# A four-stranded binder on a bacterial IIB protein

The target is the lactose/cellobiose-specific IIB subunit of a Clostridium phosphotransferase system, the machinery that bacteria use to take up sugars and phosphorylate them. The sequence shown may be one domain of it.

Target sequence: MKIVLVCLNGMSTGDLVNKMNKISIEKNLDLDITGVGYTDIVKEIDGASVILLGPQVKHYIRKVREMAEPKEIPVQIIDHITYGMRNADKVIDLALNIAKK

The starting design is a 93-residue minibinder.

Starting design: SKEKWEKIMKEFKKKANEILEERGLEADFLEVVIEDDDDDDESYLVFFIKVGNSEIFFFINKEKGELTVFAYEEDEVFKEIAEELEKLLEELI

Predicted structure:
């Protein structure tokens, strides 16, 4: 399952992606987790099961949904508390609950 | 009180911009909001600052008055800024 995380630039997701990868391995979830900046979403959208937006890009949600809707990819915003604490377990749970199967 | 939290939010924005400007910096992203946590039914003041690759979140639990800090991709200049902002919030609470 491919999870695309979107933040203001691709560098700010690195710690969260690392934590999510550790959990994916420990729980045998077989997740493909990719962090990108907003301008690079088009490069990663193909094959994505879910797109999650960091709080710094939440106001782009309408435009991201316009890209994702033809492919039936759900888009959700990660809340400030979950993102700010880098709560990778909750981000994975959010992704699994809404992802295209 | 509600008035207390609004004063802290306003003062933080002002002082954070001043601290950054003194160093010739500007935040790429600065946001102060109130957010409820679904898991514990508590409400938080959230202070989010991004400068370059560095990000910092301050959380003040509105009921307990407790400050929690999460900082990412820090360099030495950003660590100094983060320490000043943490001290500011501790004084305002």
């Amino acid at each position: 399952m491919k999870i695309v995380l979107v933040c203001l630039n691709g560098m700010s997701t690195g710690d969260l992606v690392n934590k999510m990868n550790k959990i994916s391995i420990e729980k045998n979830l077989d997740l493909d987790i990719t962090g990108v900046g907003y301008t690079d979403i088009v490069k990663e959208i193909d094959g994505a099961s879910v797109i999650l937006l960091g709080p710094q890009v939440k106001h782009y949600i309408r435009k991201v949904r316009e890209m994702a809707e033809p492919k039936e990819i759900p888009v959700q915003i990660i809340d400030h508390i979950t993102y700010g604490m880098r709560n990778a377990d909750k981000v994975i749970d959010l992704a699994l609950n809404i992802a295209k199967k | 009180s509600k008035e207390k939290w609004e004063k802290i939010m306003k003062e933080f924005k002002k002082k954070a911009n001043e601290i950054l400007e003194e160093r010739g910096l500007e935040a790429d992203f600065l946001e102060v909001v109130i957010e409820d946590d679904d898991d514990d039914d508590e409400s938080y003041l959230v202070f989010f600052i991004k400068v370059g690759n560095s990000e910092i979140f301050f959380f003040i639990n509105k009921e307990k008055g407790e400050l929690t800090v999460f900082a990412y991709e820090e360099d030495e200049v950003f660590k100094e800024i983060a320490e000043e902002l943490e001290k500011l919030l501790e004084e305002l609470i």

How does it sit? In the model, the binder lays four strands across a site built from the target's helices and loops. Strand 1 runs through the middle. There the binder's E35 hydrogen-bonds to the target's H80, through both side chain and backbone, and to the backbone of I81, although the target's acidic D79 is close by. Around this centre, the binder's E31 pairs with the target's K58, D39 with K90, and E55 with R86. Aromatic side chains fill in the rest: F29 and F48 lie against the target's Q56, F57 against Y83 and G84, and F70 against M85.

Every structure here is modelled, and every effect on binding comes from a computed score of the interface; none was measured at the bench. Each mutant below is compared with the reference, meaning the best design so far.

## Strand 1 and the strands beside it

If we make D37Y/F48T, do we lose affinity?

Prediction: Yes, affinity falls by a large margin. In the reference, D37 on strand 1 touches the target's I81, and F48 on strand 2 covers Q56. The mutant's model settles on no dependable placement, so its new contacts can't be read. One plausible factor is size: threonine is much smaller than phenylalanine and leaves less to cover Q56. The two swaps aren't separated, and the reference stays as it is.

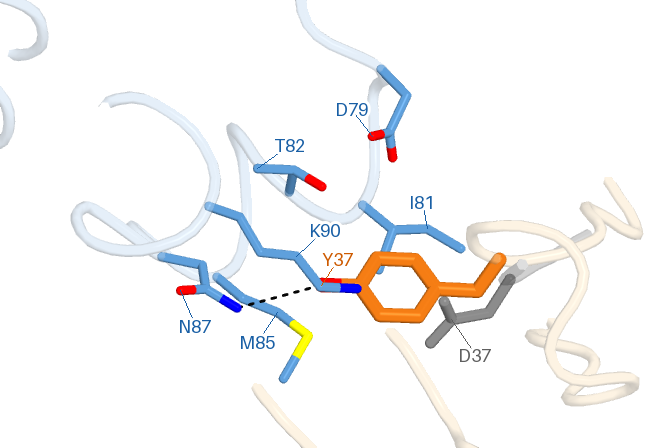
D37Y near the target's D79, I81 and K90, with the old side chain in gray, the new one in orange and the target's residues in blue. Each close-up shows one of several predicted models, with close polar atoms joined by dashes; some don't hold up in repeat predictions, and the text doesn't count them.

Imagine a version of this binder that differs from the reference only by E35Y/Y72W. How would its affinity for the target compare?

Prediction: Much lower than the reference. E35 holds the hydrogen bonds to H80 and I81, while Y72 on strand 4 hydrogen-bonds to the backbone of the target's G84 and lies against R86. Again the modelled pose is too uncertain to show what replaces them. Tyrosine has no carboxylate, so it probably can't reproduce E35's bonding, but Y72W may share the blame. Neither swap is kept.

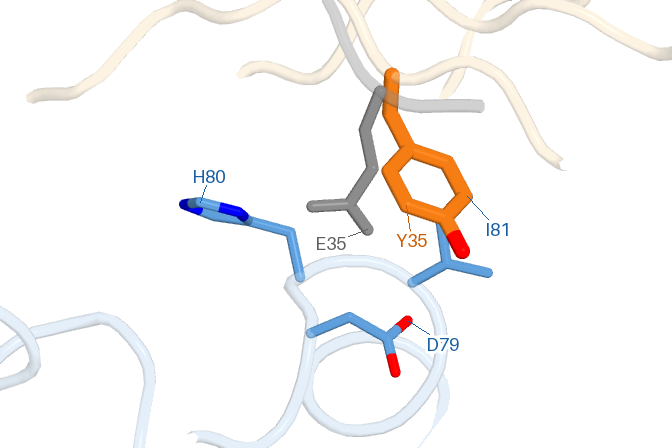
E35Y laid onto the earlier design's pose, with the target's D79, H80 and I81.

Tighter or looser binding after E35D/D39Q?

Prediction: Looser, and by a lot. Aspartate keeps the negative charge of E35 but is one carbon shorter, so it may fall short of H80 and I81. In the loop after strand 1, D39Q removes the charge that pairs with the target's K90. Without a trustworthy pose, the loss can't be divided between them. The reference is unchanged.

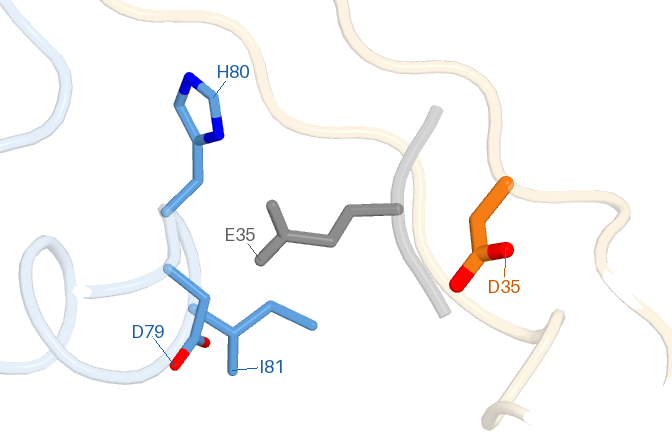
E35D laid onto the earlier design's pose, with the target's D79, H80 and I81.

I'd welcome your opinion on whether E35H/F70L pushes the affinity of the binder up or down.

Prediction: Down, steeply. This mutant changes the central E35 together with F70, the strand 4 aromatic that rests on the target's M85. Histidine lacks glutamate's carboxylate, a likely handicap beside H80 and I81. Leucine is still greasy but has no ring. The model doesn't place the mutant reliably, so how much each swap costs stays open, and both are dropped.

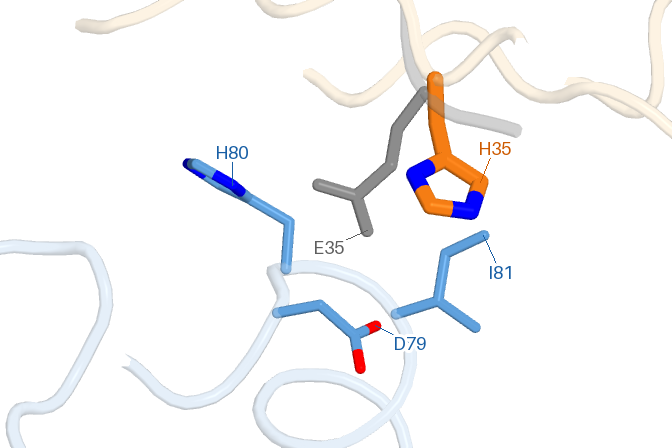
E35H beside the target's D79, H80 and I81.

## Strand 3 and the surface around Q56

Evaluate the effect of S54N/F57W on the affinity of the binder for the target.

Prediction: Affinity increases. On strand 3, F57 touches the target's Y83 and G84; W57 keeps both and also reaches Q56, probably because its ring system is larger. N54 comes only marginally near M11, where S54 had no steady contact. Nearby, E55 gains a hydrogen bond to the backbone of M11, while E31's salt bridge with K58 drops out. The tryptophan looks the likelier contributor, though the pair was not split. Both swaps join the reference.

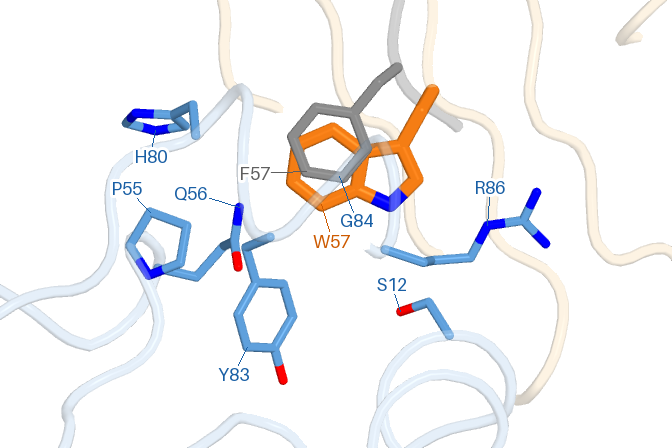
F57W among the target's P55, Q56, H80, Y83, G84 and R86.

If we make F48T/W57F, do we lose affinity?

Prediction: Yes, and the drop is large. W57F undoes the earlier swap, and the ring at 57 no longer reaches Q56. On strand 2, T48 has only a marginal contact with Q56 and H80, where F48 had a firm one. Both swaps therefore trim cover over Q56, which may be the main cost. E31 also loses its contact with H80. The reference keeps F48 and W57.

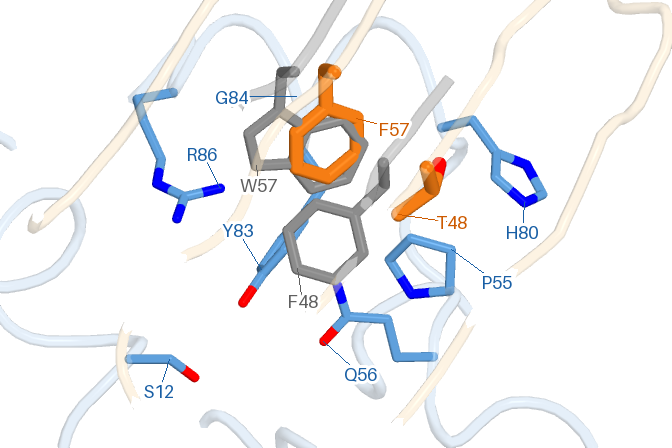
W57F and F48T near the target's P55, Q56, H80, Y83 and G84.

Imagine a version of this binder that differs from the reference only by F29L/E35D. How would its affinity for the target compare?

Prediction: Far lower than the reference. F29, near the start of strand 1, lies against the target's Q56, and E35 makes the central hydrogen bonds to H80 and I81. No new contacts can be read, because the modelled pose is unreliable. The shorter acid at 35 is again a reasonable suspect, but F29L changes at the same time. Neither swap is carried forward.

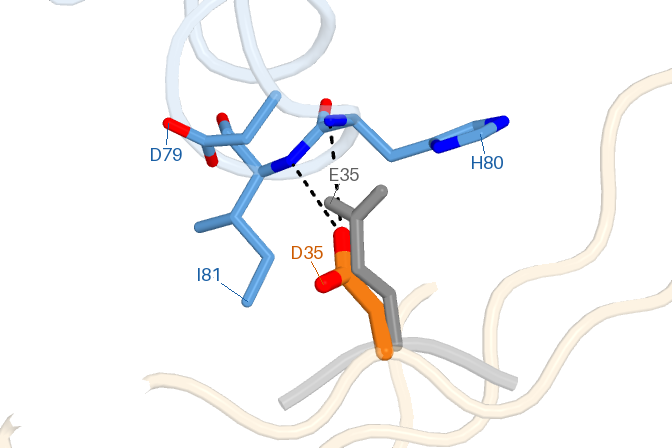
E35D beside the target's D79, H80 and I81.

Tighter or looser binding after F29H/F48N?

Prediction: Tighter. F29 and F48 both rest on the target's Q56. H29 still does, and adds L8; N48 trades its contact for a hydrogen bond to Q56. Since Q56 ends in a polar amide, a polar partner plausibly suits it better than a purely greasy one. E31's salt bridge with K58 returns, and E55 now hydrogen-bonds to Q56 while giving up its bonds to the backbone of M11 and S12. The reference takes on both swaps, whose separate shares are unknown.

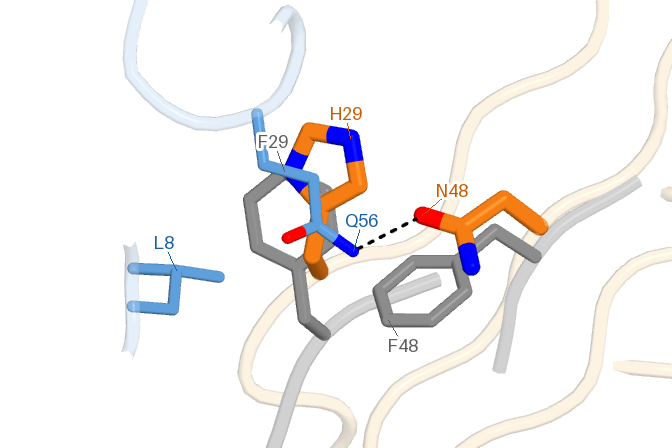
F29H and F48N beside the target's L8 and Q56.

## The L8 to M11 loop and the outer positions

I'd welcome your opinion on whether E31Y/K50F pushes the affinity of the binder up or down.

Prediction: Down, by a wide margin. E31 on strand 1 forms a salt bridge with the target's K58 and a hydrogen bond to H80; Y31 merely touches Q56 and H80. On strand 2, K50 lies on L8 and bonds to the backbone of N9, whereas F50 spreads over L8, N9 and Q56. Extra contact area at 50 does not rescue the mutant. The loss of negative charge facing K58 is a likely reason. The reference stands.

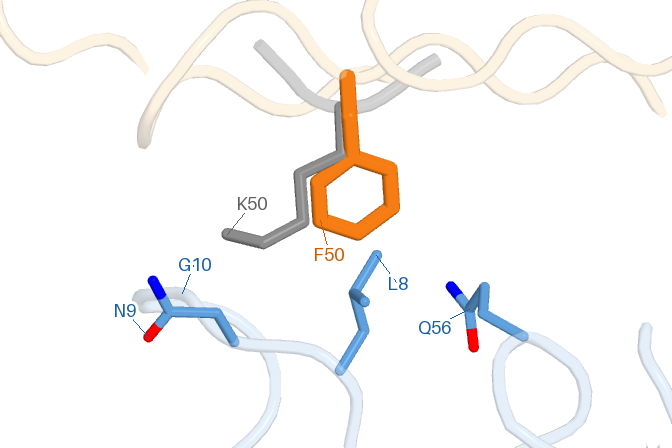
K50F near the target's L8, N9, G10 and Q56.

Evaluate the effect of N53W/E74D on the affinity of the binder for the target.

Prediction: No discernible effect on affinity. Both residues sit in loops and only graze the target's M11. W53 makes fuller contact with N9 and M11, as its size would suggest, while D74 loses touch altogether. Elsewhere, Y72 gains a hydrogen bond to the backbone of G84, but K50 loses its bond to the backbone of N9 and E55 its bond to S12. The gains and losses may simply offset each other. The swaps are not adopted.

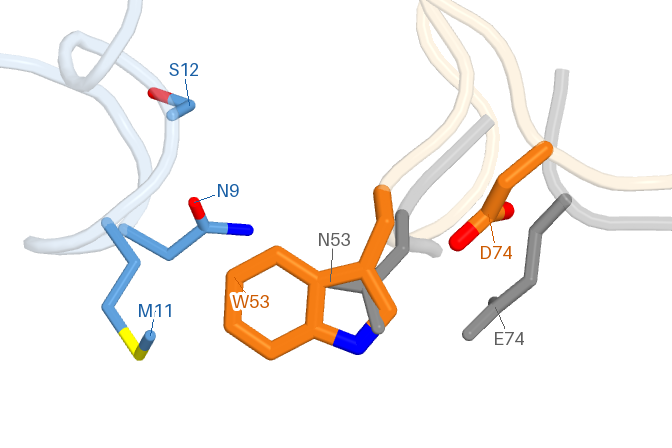
N53W and E74D near the target's N9, M11 and S12.

If we make I19L/T68K, do we lose affinity?

Prediction: No, we gain it. The contacts of the swapped residues don't explain why. Position 19, on helix 1, has no steady contact with the target before or after, and K68 on strand 4 comes only marginally near M85. Other residues shift: W57 now touches P55 and Y72 bonds to the backbone of G84, while K50 loses its bond to the backbone of N9. Both swaps enter the reference, with the cause left open.

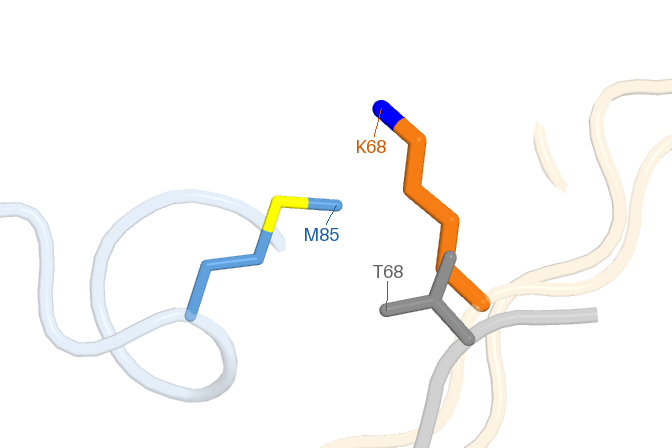
T68K near the target's M85.

Imagine a version of this binder that differs from the reference only by K50S/F70K. How would its affinity for the target compare?

Prediction: Comparable, roughly unchanged. K50 rests on the target's L8; S50 instead hydrogen-bonds to Q56. K70 still lies against M85 as F70 did, probably through the carbon chain of lysine, though its charge sits near the target's own K19. E55 loses its bond to Q56, and W57 its contact with P55. The reference keeps K50 and F70.

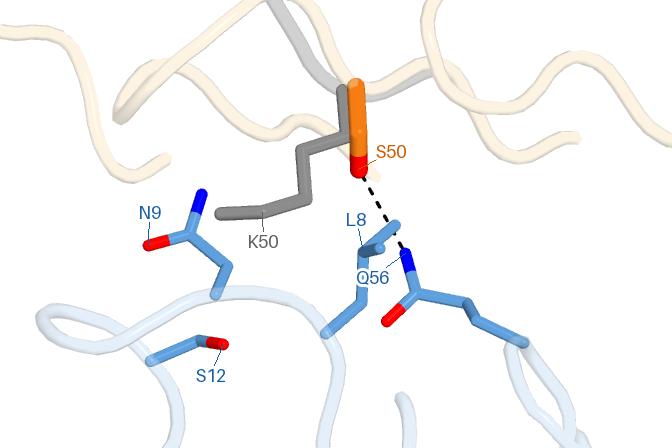
K50S near the target's L8, N9, S12 and Q56.

## From the H80–I81 centre to the rim

Tighter or looser binding after E35L/F70M?

Prediction: Much looser. Here the pose is readable: L35 still touches H80 and I81, but every hydrogen bond that E35 made is gone, as leucine's side chain can't form any. M70 stays against M85. The salt bridge between D39 and the target's K90 disappears too. The loss at 35 looks the more telling, though F70M isn't tested alone. The reference is kept.

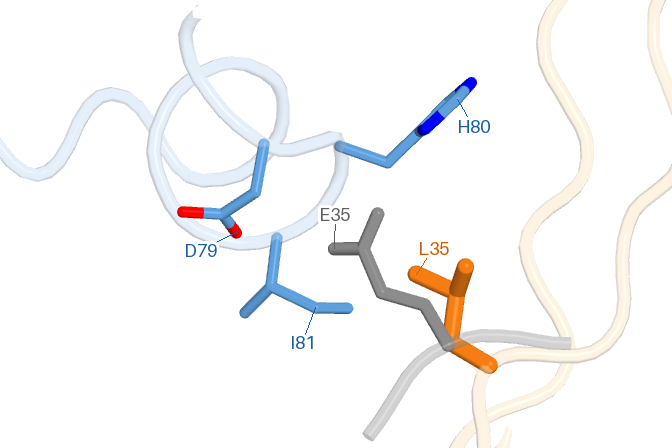
E35L beside the target's D79, H80 and I81.

I'd welcome your opinion on whether D38E/D41G pushes the affinity of the binder up or down.

Prediction: Neither direction, it seems. D38, in the loop after strand 1, and D41, at the start of strand 2, have no steady contact with the target, and their replacements have none either. That distance probably explains the flat result. The one shift is that D39 now also lies against K90. The reference goes on without these swaps.

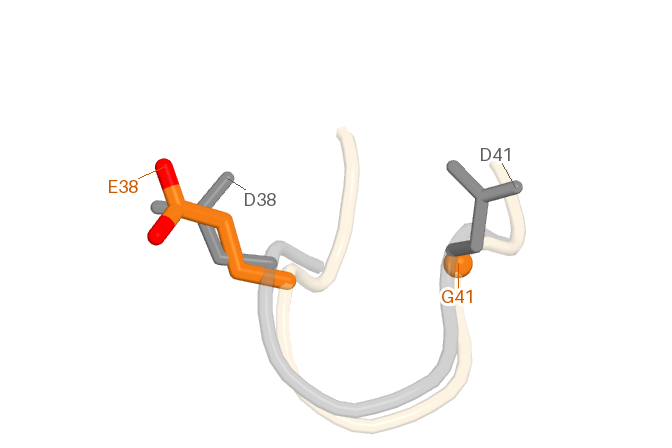
D38E and D41G, with no target residue close enough to be drawn.

Evaluate the effect of K50S/I56V on the affinity of the binder for the target.

Prediction: No discernible effect on affinity. S50 again gives up L8 for a hydrogen bond to Q56, apparently an even trade. I56 on strand 3 doesn't steadily touch the target, and nor does V56. Y72 loses its bond to the G84 backbone, while E55 gains one to N9. The reference is unchanged.

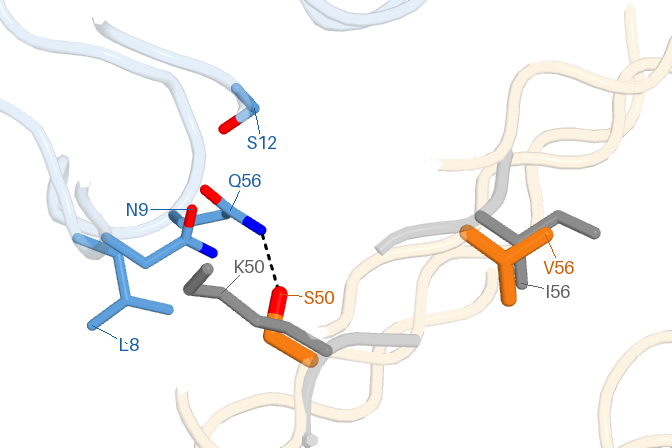
K50S and I56V near the target's L8, N9, S12 and Q56.

If we make E35Y/F70V, do we lose affinity?

Prediction: Yes, heavily. Y35 touches D79 and I81, yet none of E35's hydrogen bonds survive. V70 is too small to cover M85 as F70 did and only skirts G84. W57 also loses P55, and D37 loses I81. The missing bonds at 35 are a likely cause, with F70V a possible contributor. Neither swap is retained.

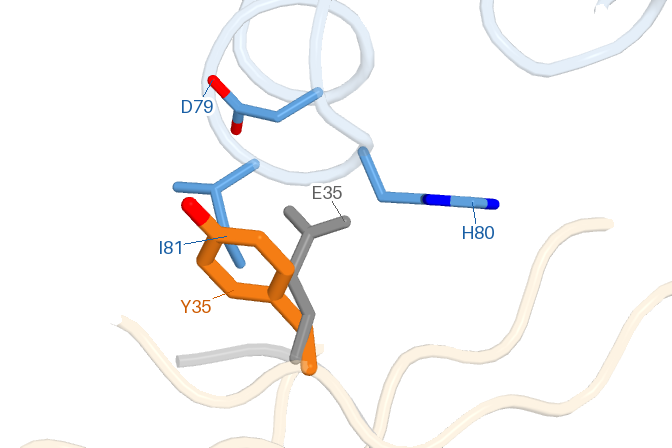
E35Y beside the target's D79, H80 and I81.

## The finished interface

Which design comes out on top? It is the start plus I19L, F29H, F48N, S54N, F57W and T68K, and it is predicted to bind far better than the start.

Final design: SKEKWEKIMKEFKKKANELLEERGLEADHLEVVIEDDDDDDESYLVFNIKVGNNEIWFFINKEKGELKVFAYEEDEVFKEIAEELEKLLEELI

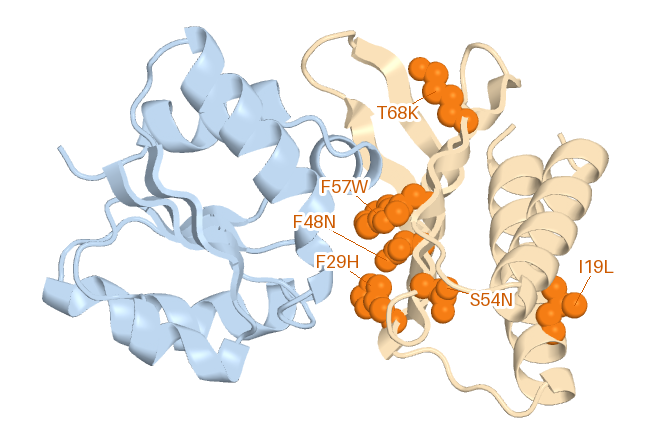
The whole final complex, with the target in pale blue, the binder in pale orange and the side chains that differ from the start as orange spheres.

## What this target wants from a binder

What do the predictions favor at the centre? Glutamate at 35, which hydrogen-bonds to the target's H80 and I81. Aspartate, histidine, leucine and tyrosine there all go with large predicted losses. Each came with a second swap, so the case is strong but not isolated.

What suits the charged rim? Acids facing the target's basic residues: E31 toward K58, D37 and D39 toward K90, E55 toward R86. The mutants that remove the acid at 31, 37 or 39 all fare far worse, though always with another swap alongside; position 55 was never varied.

What suits Q56? A mix of broad and polar side chains. Tryptophan at 57 and the pair H29 and N48 appear in predicted gains, while threonine at 48 appears only in large losses. At 50, serine looks as good as lysine, and phenylalanine appears only in a losing pair.

What about M85? F70 covers it, and lysine seems tolerated there. Leucine, methionine and valine were tried only alongside changes at E35, so they remain unjudged.

What is best avoided? Trading the central glutamate or the rim acids for greasy or aromatic bulk: added contact doesn't appear to repay lost hydrogen bonds and charge pairs. Positions that don't touch the target, such as 38, 41 and 56, seem to matter little, but the unexplained gain with I19L/T68K is a reason to hold that rule loosely.